Client: The target is a DNA-binding transcriptional regulator of the ArsR family from Oceanotoga teriensis, possibly just one domain of it. Where does my antibody Fv sit on it?

Target sequence: MLIINKNILKKLKAISHEERLNILKTLIKEPTCVCELNKNSNYSQPNLSKHLKILKDADIIDYKKEGNKVIYFIIDKKIIEVLKILSI

Starting Fv: VH: QVQLVQSGGGVVQPRRSLRLSCAASGFDIEYEGLHWVRQAPGKGLEWVAVILGGLGDKYYADSVKGRFTVSRDNSKNTLYLQMNSLRAEDTSVYYCARLGYDDRGRPLSYEALGTWGQGTLVTVSS VL: QPVLTQPPSASGSPGQRVTISCSGSSSNIGSRDVNWYQQLPGTAPKLLIYSDNKRPSGVPDRFSGSKSGTSASLAISGLQSEDEAVYYCAARDRSLGPAWVFGGGTKLTVL

Predicted structure:
């Protein structure tokens, strides 16, 4: 019987969405603010804050407030390696 | 300790080629945007090129597009700038750089270059 | 040709306040963060100010930045002899992808 780590399952669920994968593809390039993410027309719904919360709650990304901006960045390097392996 | 240590400069004739190196320590270059910025003698700073994190998307200034190629070797943690068809106006000190981070390893900004290499002089002269 | 406009020189006596201006456009200073770099002779640029008015760790609070519209300013109070350097403003530009545009630099002389 395989023992499934609940944290890993949460991370896998968090990346199983087209818009969240697009957010991660942007953040792997360089950190960016929510204001710049909002300007990206690739998202099908104006649900960016919900998607960011899902990724943050899974400990894949974090943020830092800098003045009136919120800067997002990836904190889970293993997720980056998964994206690379899957050619995403 | 985060560092960018540069090498590979020198004096070359016009229309020749030269490759610059920028060895990184204290972070993985694969997950960072790595930039080249140059400075002609007695002149200001000019952005030249970037290779972005992840898939390695590349962007170039118009002044070097088609002649310069940025690349990286993740196994050596080293950034490269291949400069072909060199011209006199390419004479500069070339710096590699990345975004700045705070003492806790979080980005200072997504718009500021905070870590710089020491610079490498390239002189294009007959 | 630098995209951002700075005076080529500035000067002040020790202890005085000096201000260096930087003028740009709506596609850079007007919509993106302004950064300032200090370059001592023979050295790489050092990030002095980011996000218009923030200082990295280790930069004294006598350095300050501000922005209004498409113009920015670096102020140095309590001027010291080691502040003698070239100062560059910089910003990303919405028309240039990930590139930075720079000012031509201001050479500060401490009298």

Consultant: The site spans helices, strands and loops. Numbering each chain sequentially, the target offers nonpolar residues such as P31, I71, F73 and I80 among charged ones, including K29, E30, E36, K64, E66, K69 and K84. All structures and binding outcomes here are computed, and none has been measured. Each mutant is compared with the template, meaning the best design so far.

Client: What does light-chain R32Y do?

Consultant: It ranks far worse. The arginine only grazes target E36, and the tyrosine mutant has no reliable pose. Losing a positive charge near that glutamate may matter, but so faint a contact hardly explains the size of the drop.

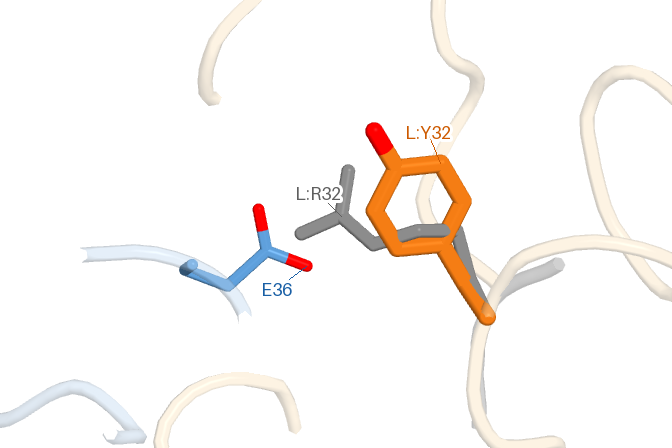
Light-chain R32Y beside target E36, with the old side chain gray, the new one orange and target residues blue. Throughout, dashed lines are the polar contacts of just the one model drawn; the text counts only contacts that most of the models share.

Client: What about heavy-chain L108F?

Consultant: Predicted affinity rises, and this becomes the template. In CDR-H3, leucine skims target K64, E66 and I71, whereas phenylalanine rests against E66, perhaps because its broad ring better covers the glutamate's carbon stem. Among nearby changes, heavy-chain P107 gains contact with target I71 but loses its backbone hydrogen bond to K64.

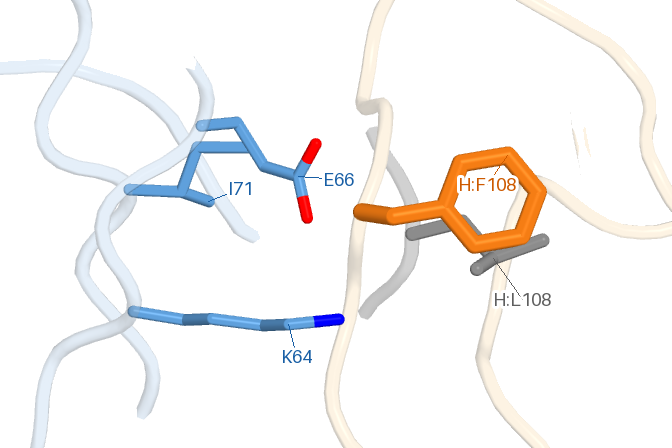
Heavy-chain L108F with target K64, E66 and I71.

Client: And heavy-chain Y101K together with heavy-chain S109E?

Consultant: The pair comes out far behind in the prediction. Originally these CDR-H3 residues just brush target P31 and I71, respectively, and the mutant cannot be placed with confidence. Two new charges near nonpolar surface could be costly or could reshape the loop, but neither substitution can be singled out.

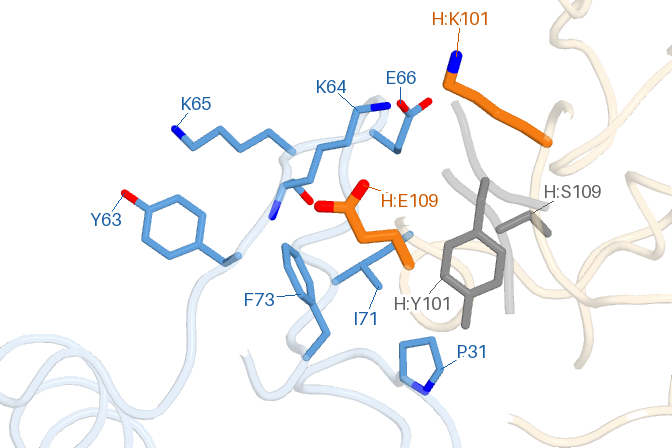
Heavy-chain Y101K and S109E amid target residues including P31, K64, E66, I71 and F73.

Client: How does heavy-chain G54A fare?

Consultant: It is a better predicted binder and is carried forward. This CDR-H2 glycine scarcely reaches target I28 and K84, while alanine fits against both, and neighbouring heavy-chain L55 also gains contact with I28. The added methyl group probably fills a small gap between the isoleucine and the lysine's hydrocarbon chain.

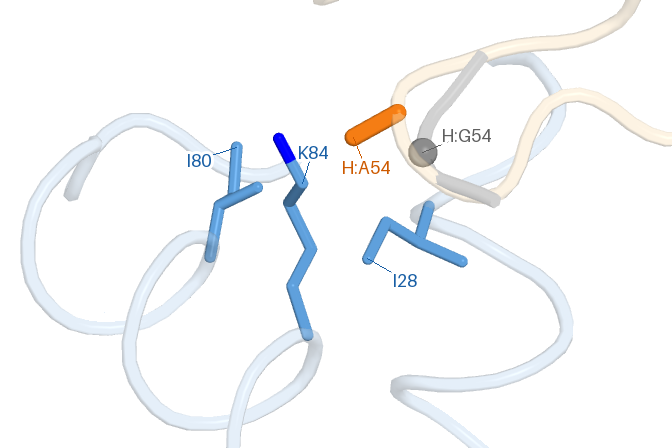
Heavy-chain G54A with target I28, I80 and K84.

Client: What happens with heavy-chain Y31I plus light-chain D33G?

Consultant: Predicted affinity falls sharply. In the template, the CDR-H1 tyrosine lies against target K77 and I80 and hydrogen-bonds to E81, while the CDR-L1 aspartate forms a salt bridge with target K69. The mutant has no dependable pose. Both polar side chains are gone, and either loss could contribute.

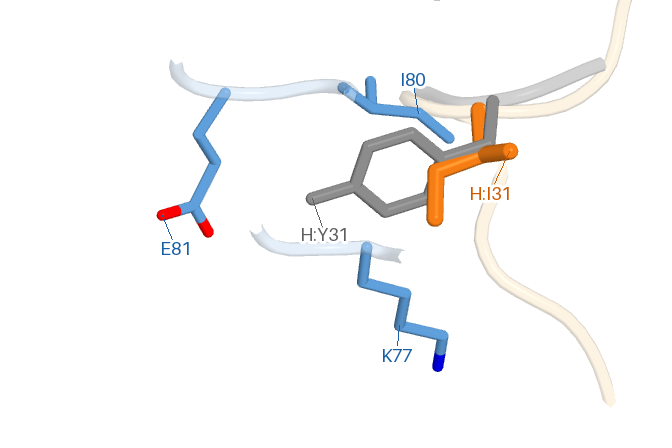
Heavy-chain Y31I with target K77, I80 and E81.

Client: And heavy-chain Y31W alone?

Consultant: It is a much poorer predicted binder. Tryptophan still contacts target K77 and I80 and leans on E81, but the hydrogen bond to E81 disappears. That suggests a larger aromatic surface cannot make up for tyrosine's well-placed hydroxyl.

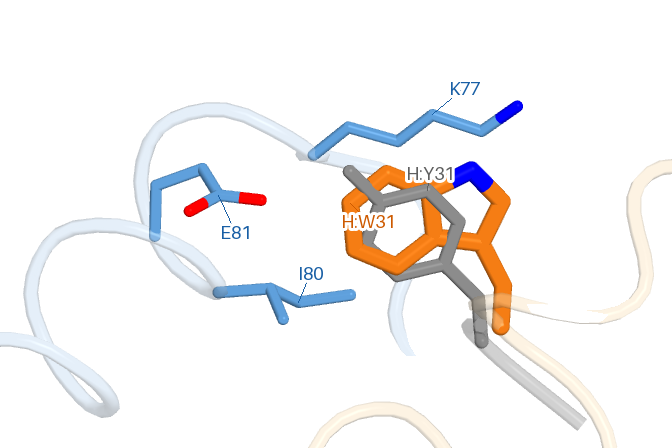
Heavy-chain Y31W with target K77, I80 and E81.

Client: What does light-chain R32Y do on the current template?

Consultant: It again ranks far worse. Both side chains make only marginal contact with target E36, but elsewhere heavy-chain P107 comes away from target I71, and heavy-chain F108 from target E66. The cost may therefore be indirect, through a change in how CDR-H3 is seated.

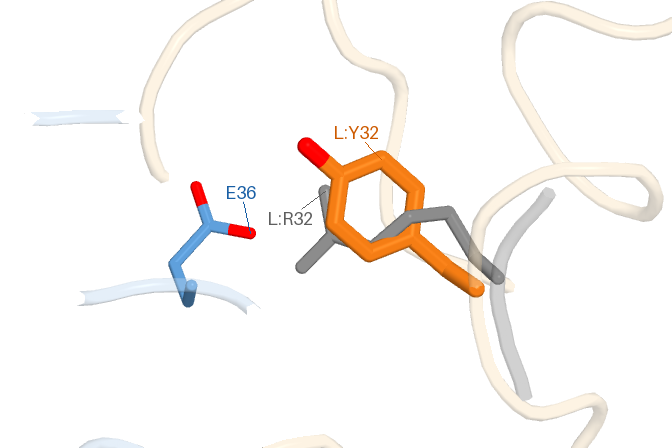
Light-chain R32Y next to target E36.

Client: What about reverting with heavy-chain F108L?

Consultant: It comes out behind in the prediction. The ring's contact with target E66 gives way to glancing contacts with K64, E66 and I71. Heavy-chain P107 regains its backbone hydrogen bond, but heavy-chain H35, L52 and L99 lose their contacts with target E30. This agrees with the earlier preference for phenylalanine.

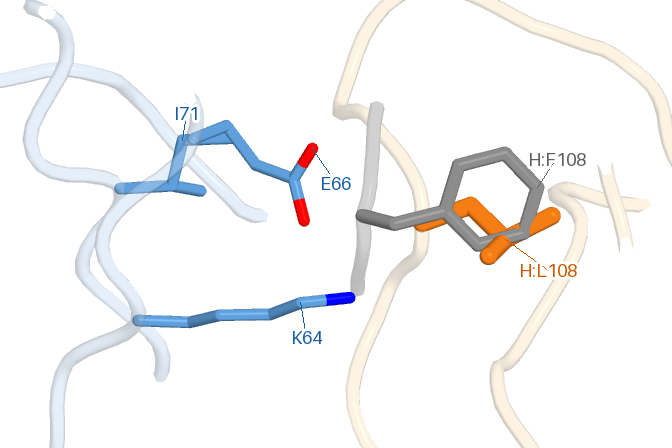
Heavy-chain F108L with target K64, E66 and I71.

Client: And heavy-chain F108R?

Consultant: It is expected to be a far weaker binder. The ring that rests on target E66 is removed, and no trustworthy pose emerges. Arginine might seem a natural partner for glutamate, but target K64 is also close, so a flexible positive side chain may suit this mixed surface poorly.

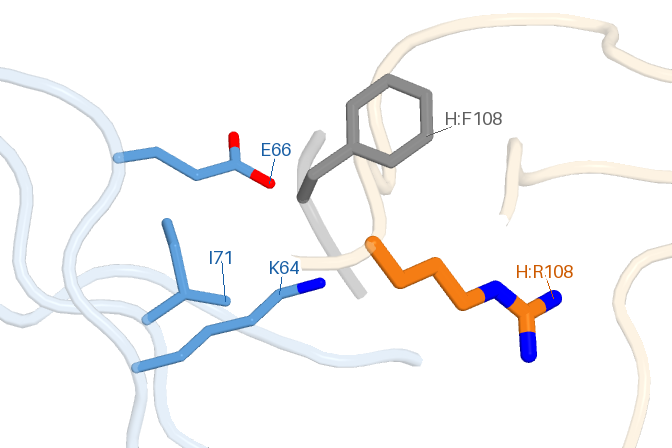
Heavy-chain F108R with target K64, E66 and I71.

Client: How about heavy-chain F108H?

Consultant: It ranks worse. Histidine only brushes target K64 and I71 and does not keep the packing on E66. As with leucine, heavy-chain contacts with target E30 are lost. A smaller, more polar ring appears to cover this spot less well.

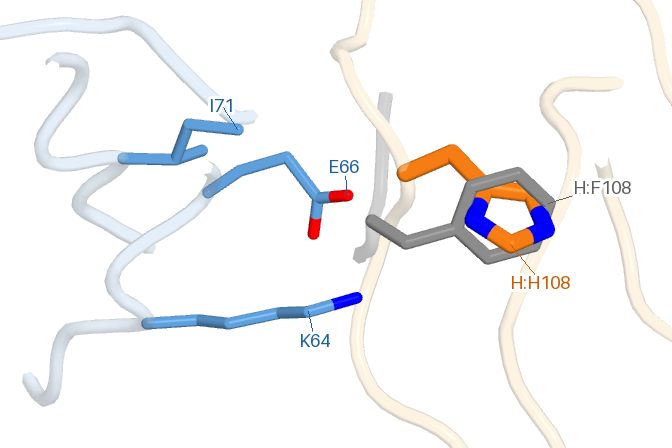
Heavy-chain F108H with target K64, E66 and I71.

Client: What comes of heavy-chain G33A with light-chain W100Y?

Consultant: This mutant comes out ahead in the prediction, and both substitutions join the template. Heavy-chain position 33, in CDR-H1, grazes target K29 and E30 before and after, while light-chain position 100, in CDR-L3, has no consistent target contact either way. Heavy-chain L99 shifts from target E30 to P31, and heavy-chain H35 and L52 also lose contact with that glutamate. These contacts do not explain the gain, and neither substitution can take the credit alone.

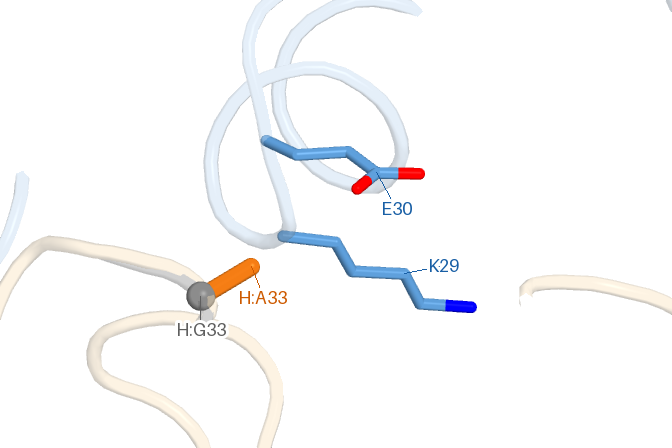
Heavy-chain G33A with target K29 and E30.

Client: What does heavy-chain G53T do?

Consultant: Predicted affinity falls steeply. This CDR-H2 glycine makes a backbone-to-backbone hydrogen bond with target K29, and the threonine mutant has no reliable placement. A branched side chain may obstruct that close approach or disfavor the backbone shape it requires.

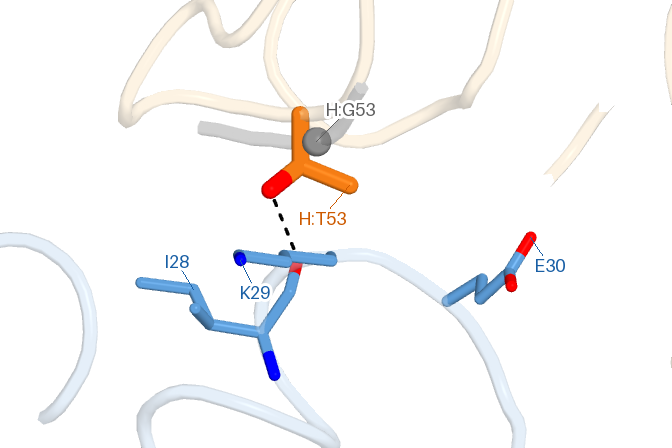
Heavy-chain G53T with target I28, K29 and E30.

Client: And heavy-chain Y31Q combined with heavy-chain L55Y?

Consultant: The combination is a poorer predicted binder. Glutamine keeps contact with target I80 but gives up K77 and the hydrogen bond to E81. In CDR-H2, the new tyrosine retains leucine's contacts with target I28, K84 and I88, and adds packing against L83 and a hydrogen bond to its backbone. The losses at heavy-chain 31 may outweigh those gains, though the two effects cannot be separated.

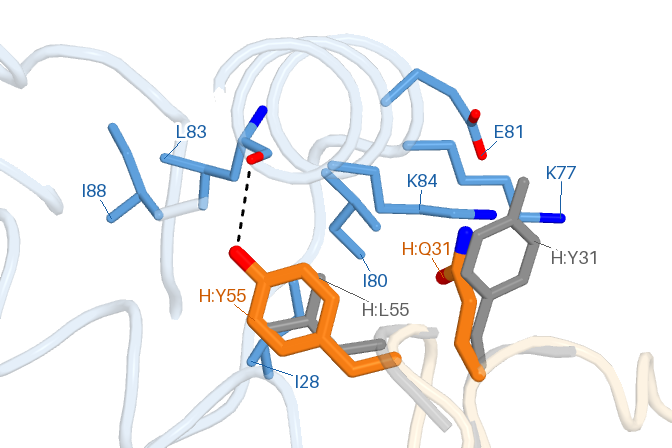
Heavy-chain Y31Q and L55Y with target I28, K77, I80, E81, L83, K84 and I88.

Client: How does heavy-chain P107F fare?

Consultant: It ranks far worse. Proline nestles against target P31, I71 and F73, whereas phenylalanine meets K64 and I71. The salt bridge from heavy-chain D102 to target K64 also goes. Proline's compact ring probably both fits this nonpolar patch and holds CDR-H3 in shape.

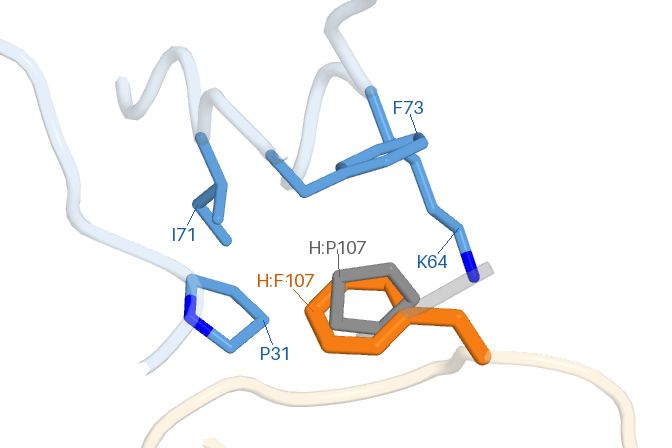
Heavy-chain P107F with target P31, K64, I71 and F73.

Client: What about heavy-chain Y110R?

Consultant: It is expected to be a much weaker binder. This CDR-H3 tyrosine contacts target C33, E36, K69 and I71 and hydrogen-bonds to K69. Arginine instead lies along target P31, T32 and E36, forming a salt bridge with E36, while heavy-chain P107 and F108 lose their packing on target I71 and E66, respectively. The new charge pair apparently cannot repay the lost packing and hydrogen bond.

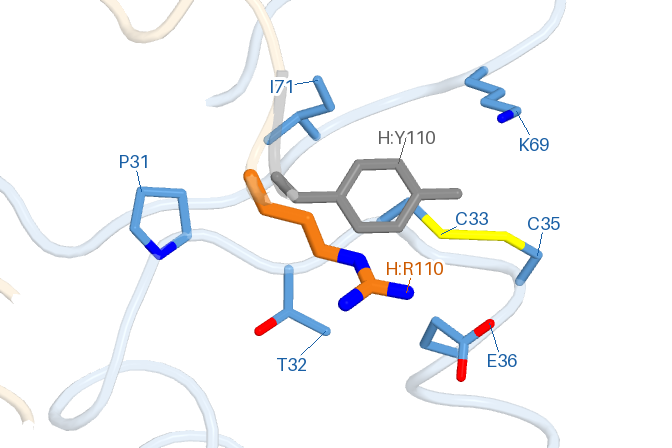
Heavy-chain Y110R with target P31, T32, C33, C35, E36, K69 and I71.

Client: And heavy-chain F108Y?

Consultant: It comes out behind in the prediction. Both rings rest on target E66, so the contacts offer no clear explanation. One possibility is that the added hydroxyl sheds water without finding a hydrogen-bond partner.

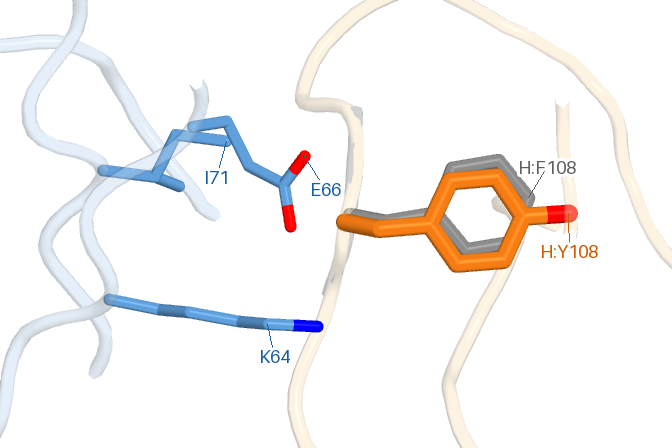
Heavy-chain F108Y with target K64, E66 and I71.

Client: What happens with heavy-chain L55D?

Consultant: Predicted affinity falls. Leucine sits against target I28, K84 and I88, while aspartate leaves them for K29, and heavy-chain A54 loses contact with target K84 too. Despite the nearby lysines, this patch seems to reward hydrocarbon contact more than a short acidic side chain.

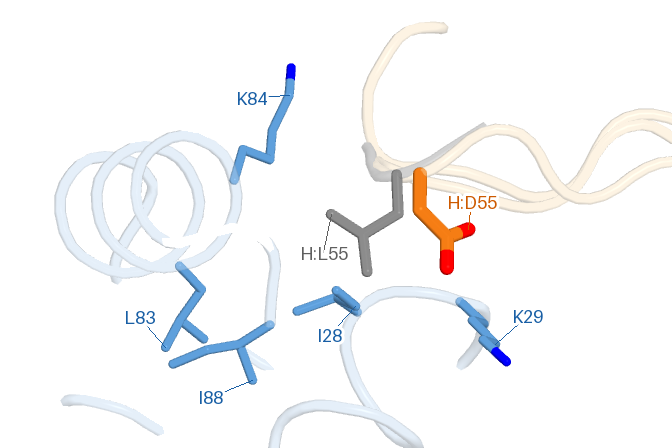
Heavy-chain L55D with target I28, K29, L83, K84 and I88.

Client: How about light-chain R92Y?

Consultant: It is a far poorer predicted binder. The CDR-L3 arginine forms a salt bridge with target E30, and the mutant yields no convincing pose. Neutral tyrosine cannot supply that charge pairing, which is the likely reason.

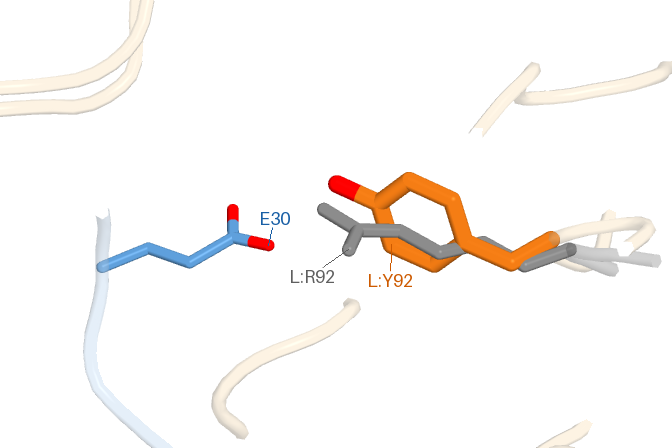
Light-chain R92Y beside target E30.

Client: Which design is best overall?

Consultant: It is the template carrying heavy-chain G33A, G54A and L108F with light-chain W100Y. It ranks far better than the starting Fv, and its interface is predicted with confidence.

Final Fv: VH: QVQLVQSGGGVVQPRRSLRLSCAASGFDIEYEALHWVRQAPGKGLEWVAVILGALGDKYYADSVKGRFTVSRDNSKNTLYLQMNSLRAEDTSVYYCARLGYDDRGRPFSYEALGTWGQGTLVTVSS VL: QPVLTQPPSASGSPGQRVTISCSGSSSNIGSRDVNWYQQLPGTAPKLLIYSDNKRPSGVPDRFSGSKSGTSASLAISGLQSEDEAVYYCAARDRSLGPAYVFGGGTKLTVL

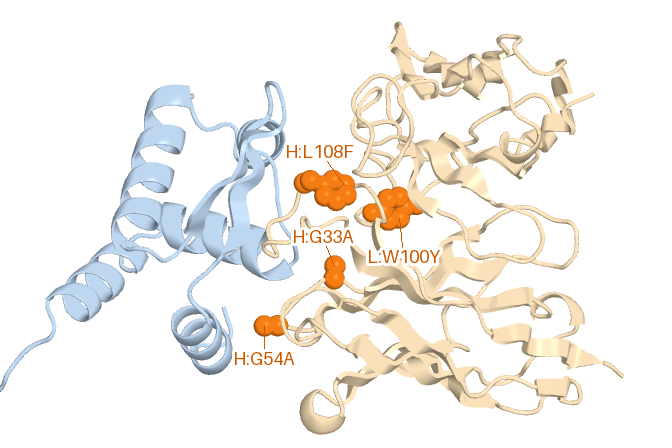
The whole final complex, with the target pale blue, the binder pale orange and the side chains that differ from the start as orange spheres.

Client: So what does this target want from a binder?

Consultant: The predictions favor closely fitted nonpolar contacts surrounded by matched polar ones. In heavy-chain CDR-H3, that means compact P107 on target P31, I71 and F73, the plain aromatic ring of F108 on target E66, and Y110 providing both packing and a hydrogen bond to target K69. In heavy-chain CDR-H2, they favor glycine at 53 for the backbone bond to target K29, followed by small A54 and hydrophobic L55 against target I28 and K84. Heavy-chain 31 does best as tyrosine, lying on target K77 and I80 and bonding to E81.

The light chain supplies complementary charges. In the final model, its R92 pairs with target E30, its R32 and R94 with target E36, and its D33 with target K69. Heavy-chain E30, D57 and D102 pair with target K84, K29 and K64, respectively, though no mutant tests those positions. Heavy-chain A33 and light-chain Y100 are supported only as a pair.

The predictions argue against replacing light-chain R32 or R92 with tyrosine, adding bulk at heavy-chain 53 or 107, or trading the packing at heavy-chain 55, 108 or 110 for a charge, even when an opposite charge lies close by on the target.